The target was a bacterial DUF4154 domain-containing protein.

Target sequence: MKHGLMSRILWLCGFLASVQAQGSHAPVQVPDEYKVKAVFLFHFAQFVEWPGESFTRPDEPMVIGVLGADPFGQYLDDVVSGESIKGHPLQVKRFGRLEEIDKCHILFVSTEGLGQLRTVLRELEPRATLTVGDNPAFIRAGGMIRFFSEDSKIRLQINPEAARSSGLMISSKLLRLADISIPKS

Starting minibinder sequence: MSDKDKLFKEFIKLFKEVRKLYIKNNGKPSEEFKKIFKKQKEVSKGNDYLKKFIDFVEEIFKD

Here is the predicted structure of the unmutated complex.
């Protein structure tokens, strides 16, 4: 009797857990746009120079982070898996809050509100962290690289002065292919 | 694994090969680079975002 009852209870609990997990964790398909943006994040690691103090060991990981909601899913991990830049293995980290970030070399900022975006970007300015986002106000808020999409083409808007202010140098090879933010004279 | 996932995995594999060849040849396209890059362009034809990304990468190599 006890074995039969516990077996039925475990069966029902397993069924309920499966239904609840599927209902609350239904897979969200990652749009092709964000699969390609993940490749761009890896690509930026090749074409940006960090100051020497950004790495304290020769084999210290280069960290590609996502702050906030993760639009990339496993595709960002797949892109960087097994890869290194200048001897630094690539590592993906996901942060819920700015305070969780101890060190990050490339950060995709998934912040929705303009006020919160400005605050995050101001806090990141003294860090040698390449800031990337797709908010239309990203560059105006102090960000370095903004993605935007036109007819299935990922375009880049870049503020190289913001990058330099944080100690980063963006290669001219990348800058030539971007919309440079030009102040009105 | 879906057909879209297989396409993306093959694209990433080729992208990593192309990057390694580019670095190996001091940032200049070798003949092997050109061969693998041509294969990557064929793989990308099934996806407009991938195709347009390859156009971007090709512009980098024109230097």
């Amino acid at each position: 009797m006890k074995h039969g009852l516990m077996s039925r209870i475990l069966w029902l609990c397993g069924f309920l857990a499966s239904v609840q997990a599927q209902g609350s964790h239904a897979p969200v398909q990652v749009p092709d746009e964000y699969k390609v943006k993940a490749v761009f994040l890896f690509h930026f690691a090749q074409f940006v120079e960090w100051p020497g103090e950004s790495f304290t060991r020769p084999d210290e990981p280069m960290v590609i982070g996502v702050l906030g909601a993760d639009p990339f899913g496993q595709y960002l991990d797949d892109v960087v898996s097994g890869e290194s830049i200048k001897g630094h293995p690539l590592q993906v980290k996901r942060f819920g809050r700015l305070e969780e970030i101890d060190k990050c070399h490339i950060l995709f900022v998934s912040t929705e509100g303009l006020g919160q975006l400005r605050t995050v970007l101001r806090e990141l300015e003294p860090r040698a962290t390449l800031t990337v986002g797709d908010n239309p106000a990203f560059i105006r808020a102090g960000g370095m690289i903004r993605f935007f999409s036109e007819d299935s083409k990922i375009r880049l808007q870049i503020n190289p002065e913001a990058a330099r202010s944080s100690g980063l140098m963006i290669s001219s090879k990348l800058l030539r292919l971007a919309d440079i933010s030009i102040p009105k004279s | 694994m879906s057909d879209k996932d297989k396409l993306f995995k093959e694209f990433i594999k080729l992208f990593k090969e192309v990057r390694k060849l580019y670095i190996k040849n001091n940032g200049k396209p070798s003949e092997e680079f050109k061969k693998i890059f041509k294969k990557q362009k064929e793989v990308s034809k099934g996806n407009d975002y991938l195709k347009k990304f390859i156009d971007f990468v090709e512009e980098i190599f024109k230097d």

All structures and binding effects reported here were predicted computationally, not measured.

The first design carried I12A+L50N. Binder I12, in helix 1, had rested against target V79, while L50, in helix 3, only grazed target V36. Predicted binding was greatly weakened relative to the starting sequence, which remained the parent. No reliable pose was obtained. Either replacement removed hydrophobic surface and could have disturbed the interface or the binder's fold.

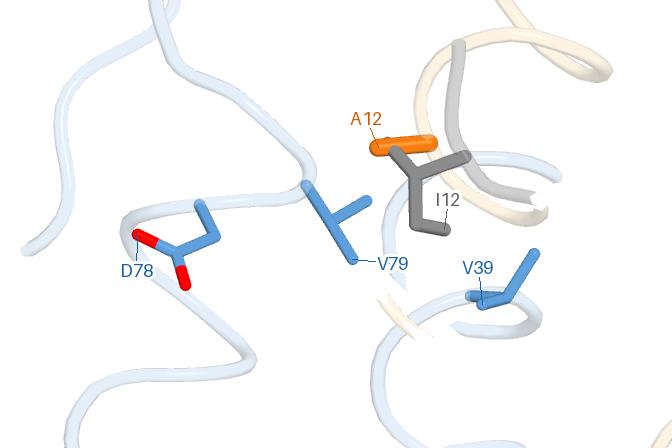
I12A overlaid on the parent pose near target V39, D78 and V79, with the old side chain gray, the new one orange and target residues blue. Dashes in these pictures mark polar contacts in a single prediction; a bond that most other predictions lack is treated as absent in the text.

In F8E+Y49M, the replaced F8 had contacted target K35, V39, Y75 and V79. Binder Y49, in helix 3, had contacted target D32, E33, V36, S152 and I154 and hydrogen-bonded to S149. This variant was predicted to bind far worse and was discarded. It could not be placed confidently, plausibly because two broadly engaged rings were lost and a charge faced a largely hydrophobic patch.

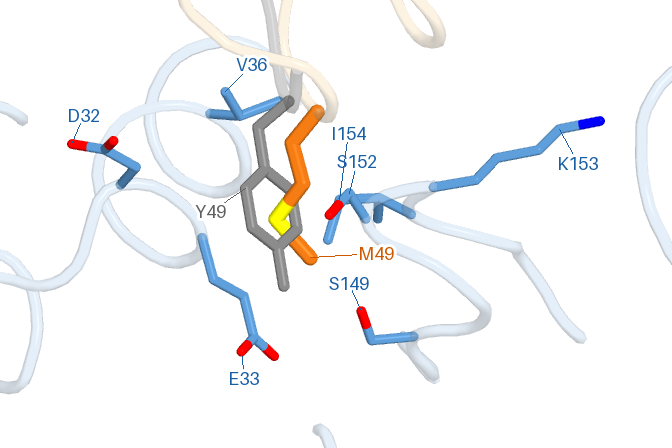
Y49M overlaid on the parent pose near target D32, E33, V36, S149 and I154.

K4Q+I60V replaced a lysine salt-bridged to target D32 and a helix 3 isoleucine lying against target F47 and L177. The modelled complex was about equally stable, and the parent sequence was kept. Q4 scarcely reached D32, while V60 preserved both hydrophobic contacts, suggesting that the salt bridge was dispensable.

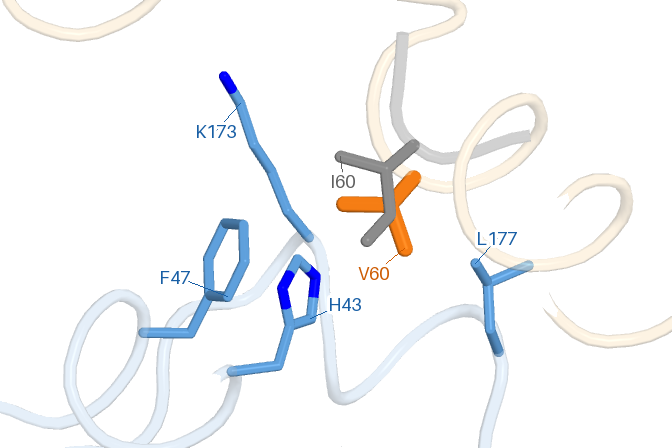
I60V beside target H43, F47, K173 and L177.

F15M+F53W altered two rings: F15 had contacted target V39, F42 and H43, and F53 target V36, V39 and F40. Predicted binding was essentially unchanged, and the design was not adopted. M15 kept the same partners, and W53 exchanged V36 for H43. Bulky hydrophobic side chains apparently sufficed, although binder Y49 and K52 lost their hydrogen bonds.

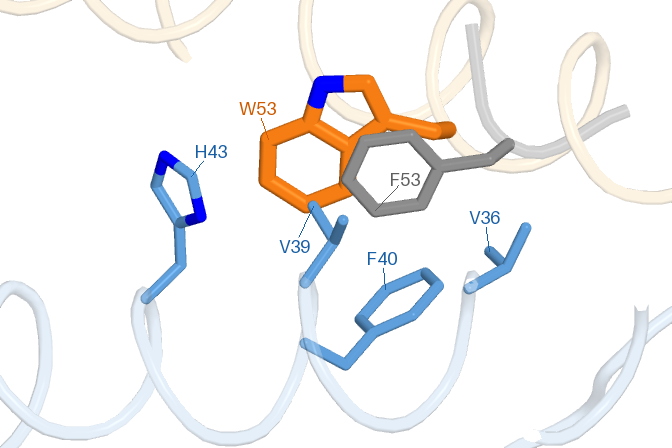
F53W beside target V36, V39, F40 and H43.

The next design was K16R+L50N. Binder K16 had hydrogen-bonded to the backbone of target D78, V79 and S81 and lain against V79 and E83, whereas L50 had hardly touched the target. The variant was predicted to bind far worse and was dropped. Again no pose was trustworthy. The recurrence of L50N suggested that this leucine supported the binder's fold, although it was never replaced alone.

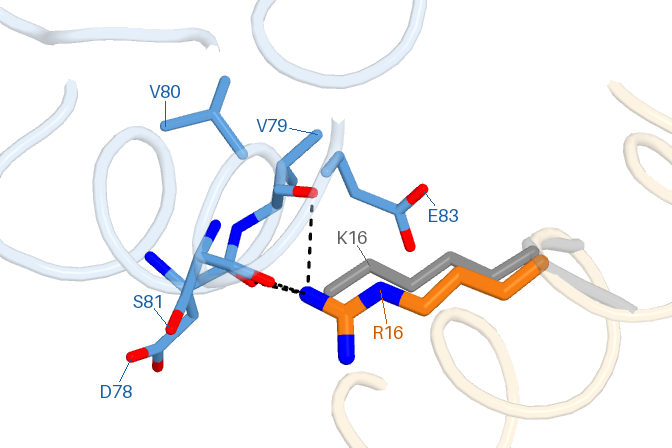
K16R near target D78, V79, S81 and E83.

In K52W+F53I, the original K52 had hydrogen-bonded to the backbone of target D151 and contacted K153, while F53 had covered target V36, V39 and F40. The computed complex was much less stable, so the parent sequence stood. W52 turned to target F40, I154 and S181, and I53 retained only V36 and V39. Putting a bulky ring at 52 while removing one at 53 may have unsettled helix 3.

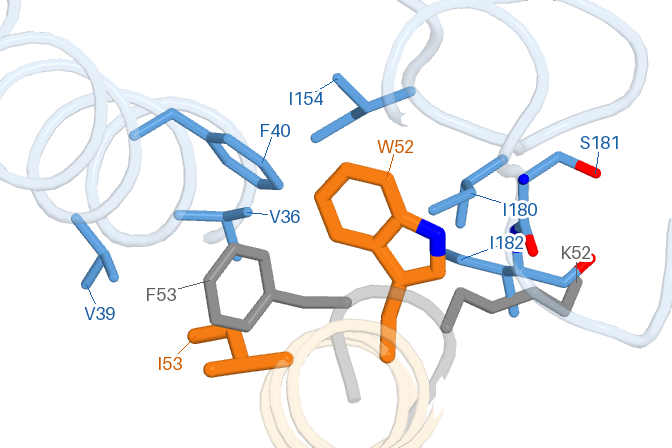
K52W+F53I near target V36, V39, F40, I154 and S181.

R19V+F56W changed helices 1 and 3. Binder R19 had contacted target F42, salt-bridged to E83 and hydrogen-bonded to Q46 and the S84 backbone. Binder F56 had sat against target F40, L156, L174 and L177. Predicted binding was greatly weakened, and the design was discarded. The pose shifted, W56 exchanged L156 for H43, and V19 only brushed F42 and Q46. Valine's inability to make polar contacts was a plausible cause.

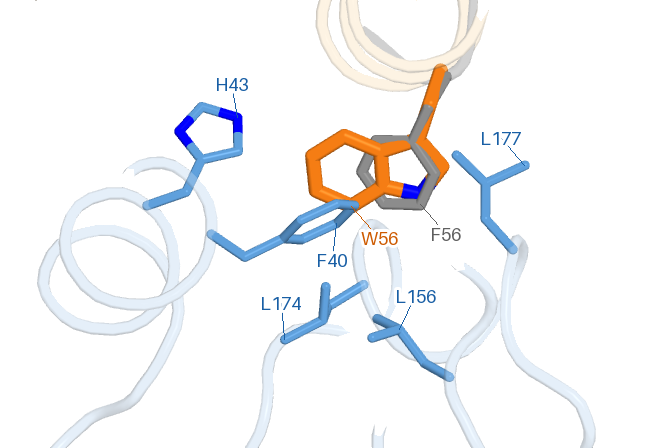
F56W beside target F40, H43, L156, L174 and L177.

I12M+K16L replaced the isoleucine resting on target V79 and the lysine bonded to the nearby target backbone. The variant was predicted to bind far worse and was set aside. M12 reached target V39 as well as V79, and L16 contacted F42 and E83. The backbone hydrogen bonds vanished, however, and binder F8 left V39 and V79. Either loss might have outweighed the added hydrophobic contacts.

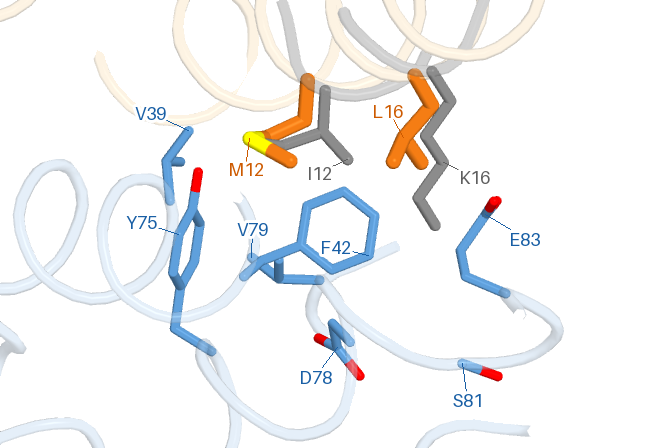
I12M+K16L near target V39, F42, D78, V79, S81 and E83.

K52R alone replaced the lysine that engaged target D151 and K153. The modelled complex was about as stable as before, and the parent sequence was retained. R52 lay against target S152 and K153 without bonding to D151, suggesting that this hydrogen bond contributed little.

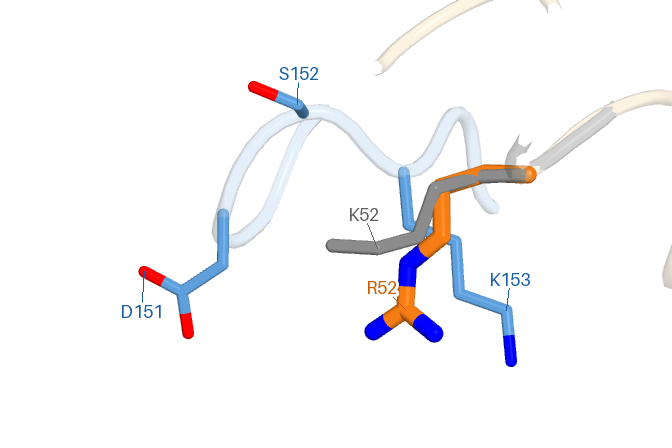
K52R beside target D151, S152 and K153.

F56W was then made alone, at the ring facing target F40, L156, L174 and L177. Predicted binding improved, and this design became the parent sequence. W56 again exchanged L156 for H43, and binder F61 gained contact with target F47. The larger indole probably filled this hydrophobic site better, which also implicated R19V in the earlier paired loss.

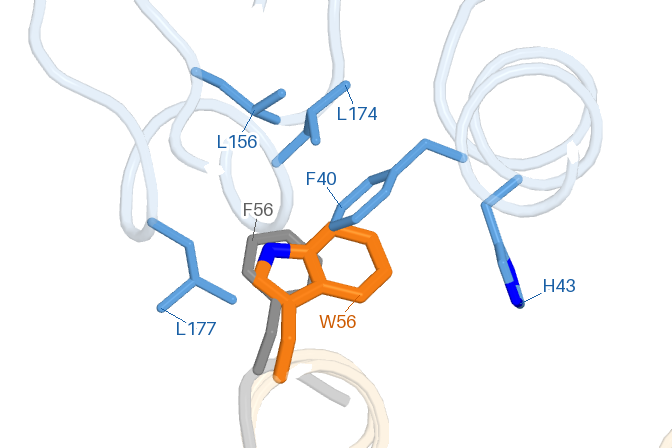
The single replacement F56W among target F40, H43, L156, L174 and L177.

R19L+F53L followed. In the new parent, R19 had engaged target F42, E83 and the S84 backbone, and F53 target V36, V39, F40 and H43. The variant was predicted to bind far worse and was dropped. The binder adopted a different pose, with L19 against target V39, F40 and H43 and L53 lacking a steady partner. Losing both a polar anchor and a central ring may have released the original arrangement.

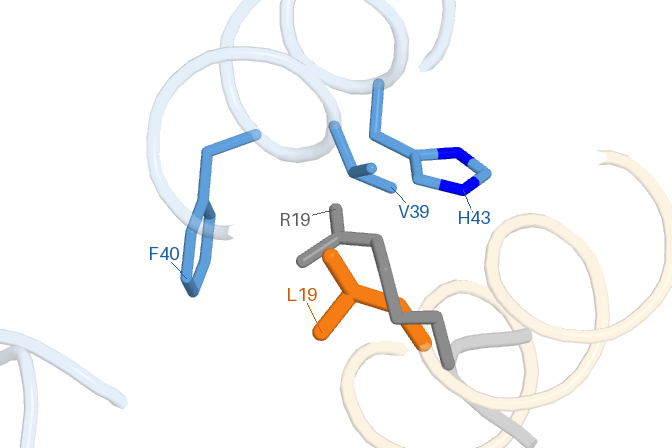
R19L near target V39, F40 and H43, with the parent binder overlaid on the new pose.

In D5Q+R19Y, the replaced D5, in helix 1, had salt-bridged to target K35 and hydrogen-bonded to Y75, while R19 had held target F42, E83 and S84. The computed complex was less stable, and the parent sequence stood. Q5 only skimmed Y75, and Y19 lay against F42 and Q46 without hydrogen bonding. The loss of polar links at both positions was a likely explanation.

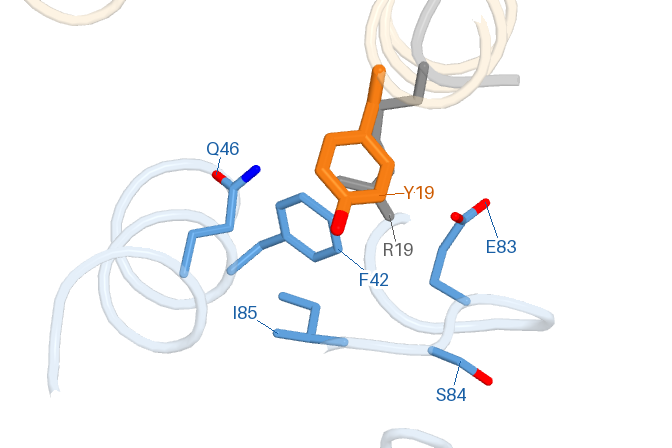
R19Y near target F42, Q46, E83 and S84.

F15Y+E59V changed the ring facing target V39, F42 and H43 and a helix 3 glutamate that contacted target L177 and made a backbone hydrogen bond with R176. Predicted binding was weakened, and the design was not adopted. Y15 hydrogen-bonded to H43 and V59 retained only L177, while binder F53, I60 and F61 lost contacts. Valine's low helix propensity or the added hydroxyl may have displaced helix 3.

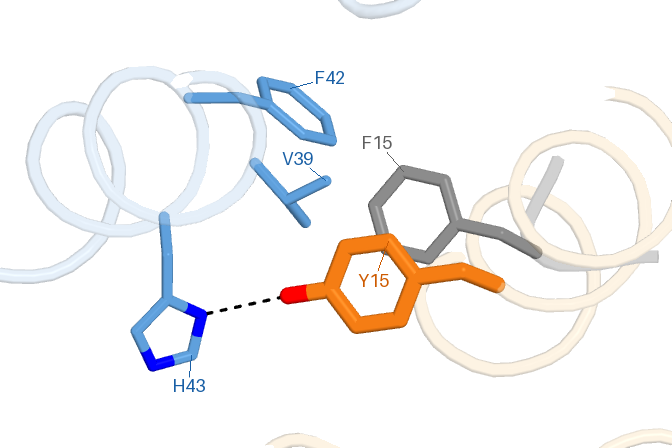
F15Y beside target V39, F42 and H43.

In E31K+I60F, the original E31, in helix 2, had made no lasting target contact, while I60 had touched target F47, K173, L174 and L177. The variant was predicted to bind better and became the parent sequence. K31 also lacked a steady partner. F60 kept all its predecessor's contacts and added target H43 and a backbone hydrogen bond with K173. Fuller aromatic packing was the likelier cause, although an indirect effect of E31K was not excluded.

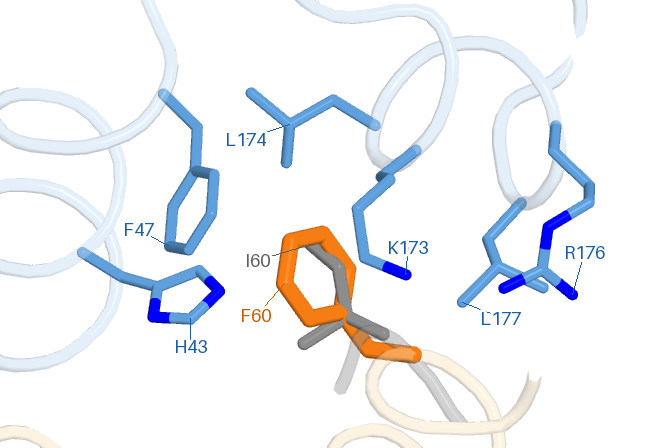
I60F among target H43, F47, K173, L174 and L177.

I12T+R19Q altered helix 1. Binder I12 had contacted target V39 and V79, and R19 had engaged target F42, Q46, E83 and the S84 backbone. The modelled complex was more stable, and both replacements were kept. T12 preserved both contacts and hydrogen-bonded to target Y75. Q19 lay against target F42, Q46 and F47 and hydrogen-bonded to H43, while binder K16 and K20 paired with E83. Both new residues combined packing with hydrogen bonding, which may explain the gain, but their contributions were not separated.

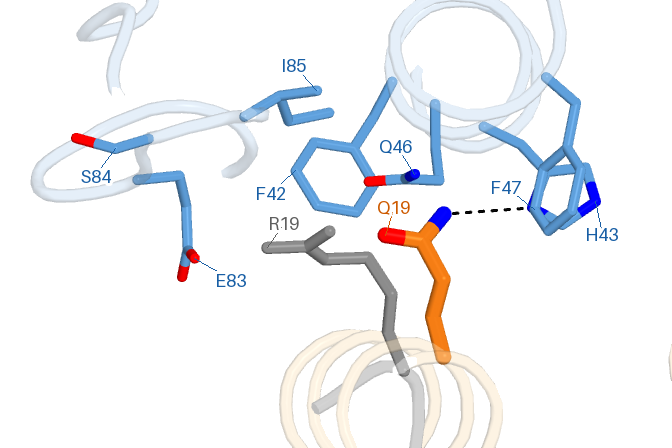
R19Q near target F42, H43, Q46, F47 and E83.

The best design, I12T+R19Q+E31K+F56W+I60F, had a confidently modelled interface and was predicted to bind far better than the starting sequence.

Final sequence: MSDKDKLFKEFTKLFKEVQKLYIKNNGKPSKEFKKIFKKQKEVSKGNDYLKKFIDWVEEFFKD

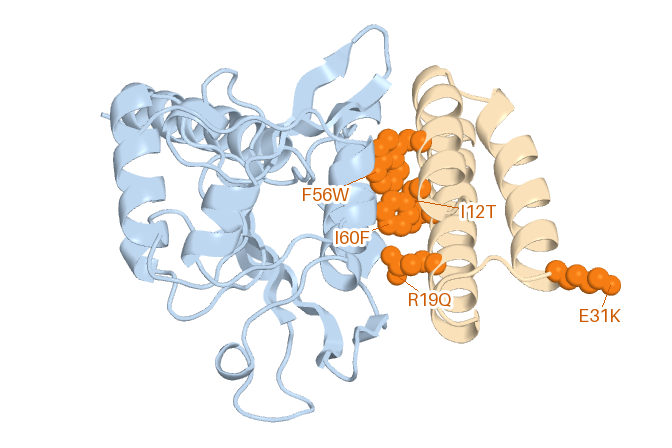
The final complex, with the target pale blue, the binder pale orange and side chains that differ from the start as orange spheres.

Overall, the predictions favored large hydrophobic side chains from helices 1 and 3 over target V39, F40, F42, H43, F47, L174 and L177. These were tryptophan at binder position 56, the only isolated gain, phenylalanine at 60, a ring at 53 and phenylalanine or methionine at 15. Around this core they favored retaining binder F8 and Y49, with threonine at 12 facing target Y75, lysine at 16 facing the V79 backbone and E83, and glutamine at 19 facing H43. Arginine at 52 and K4Q+I60V were tolerated.

The predictions disfavored designs with valine, leucine or tyrosine at binder position 19, isoleucine or leucine at 53, a replaced K16, or L50N, as well as F8E+Y49M and F15Y+E59V. All of these losses came from paired replacements, so individual blame remained an inference.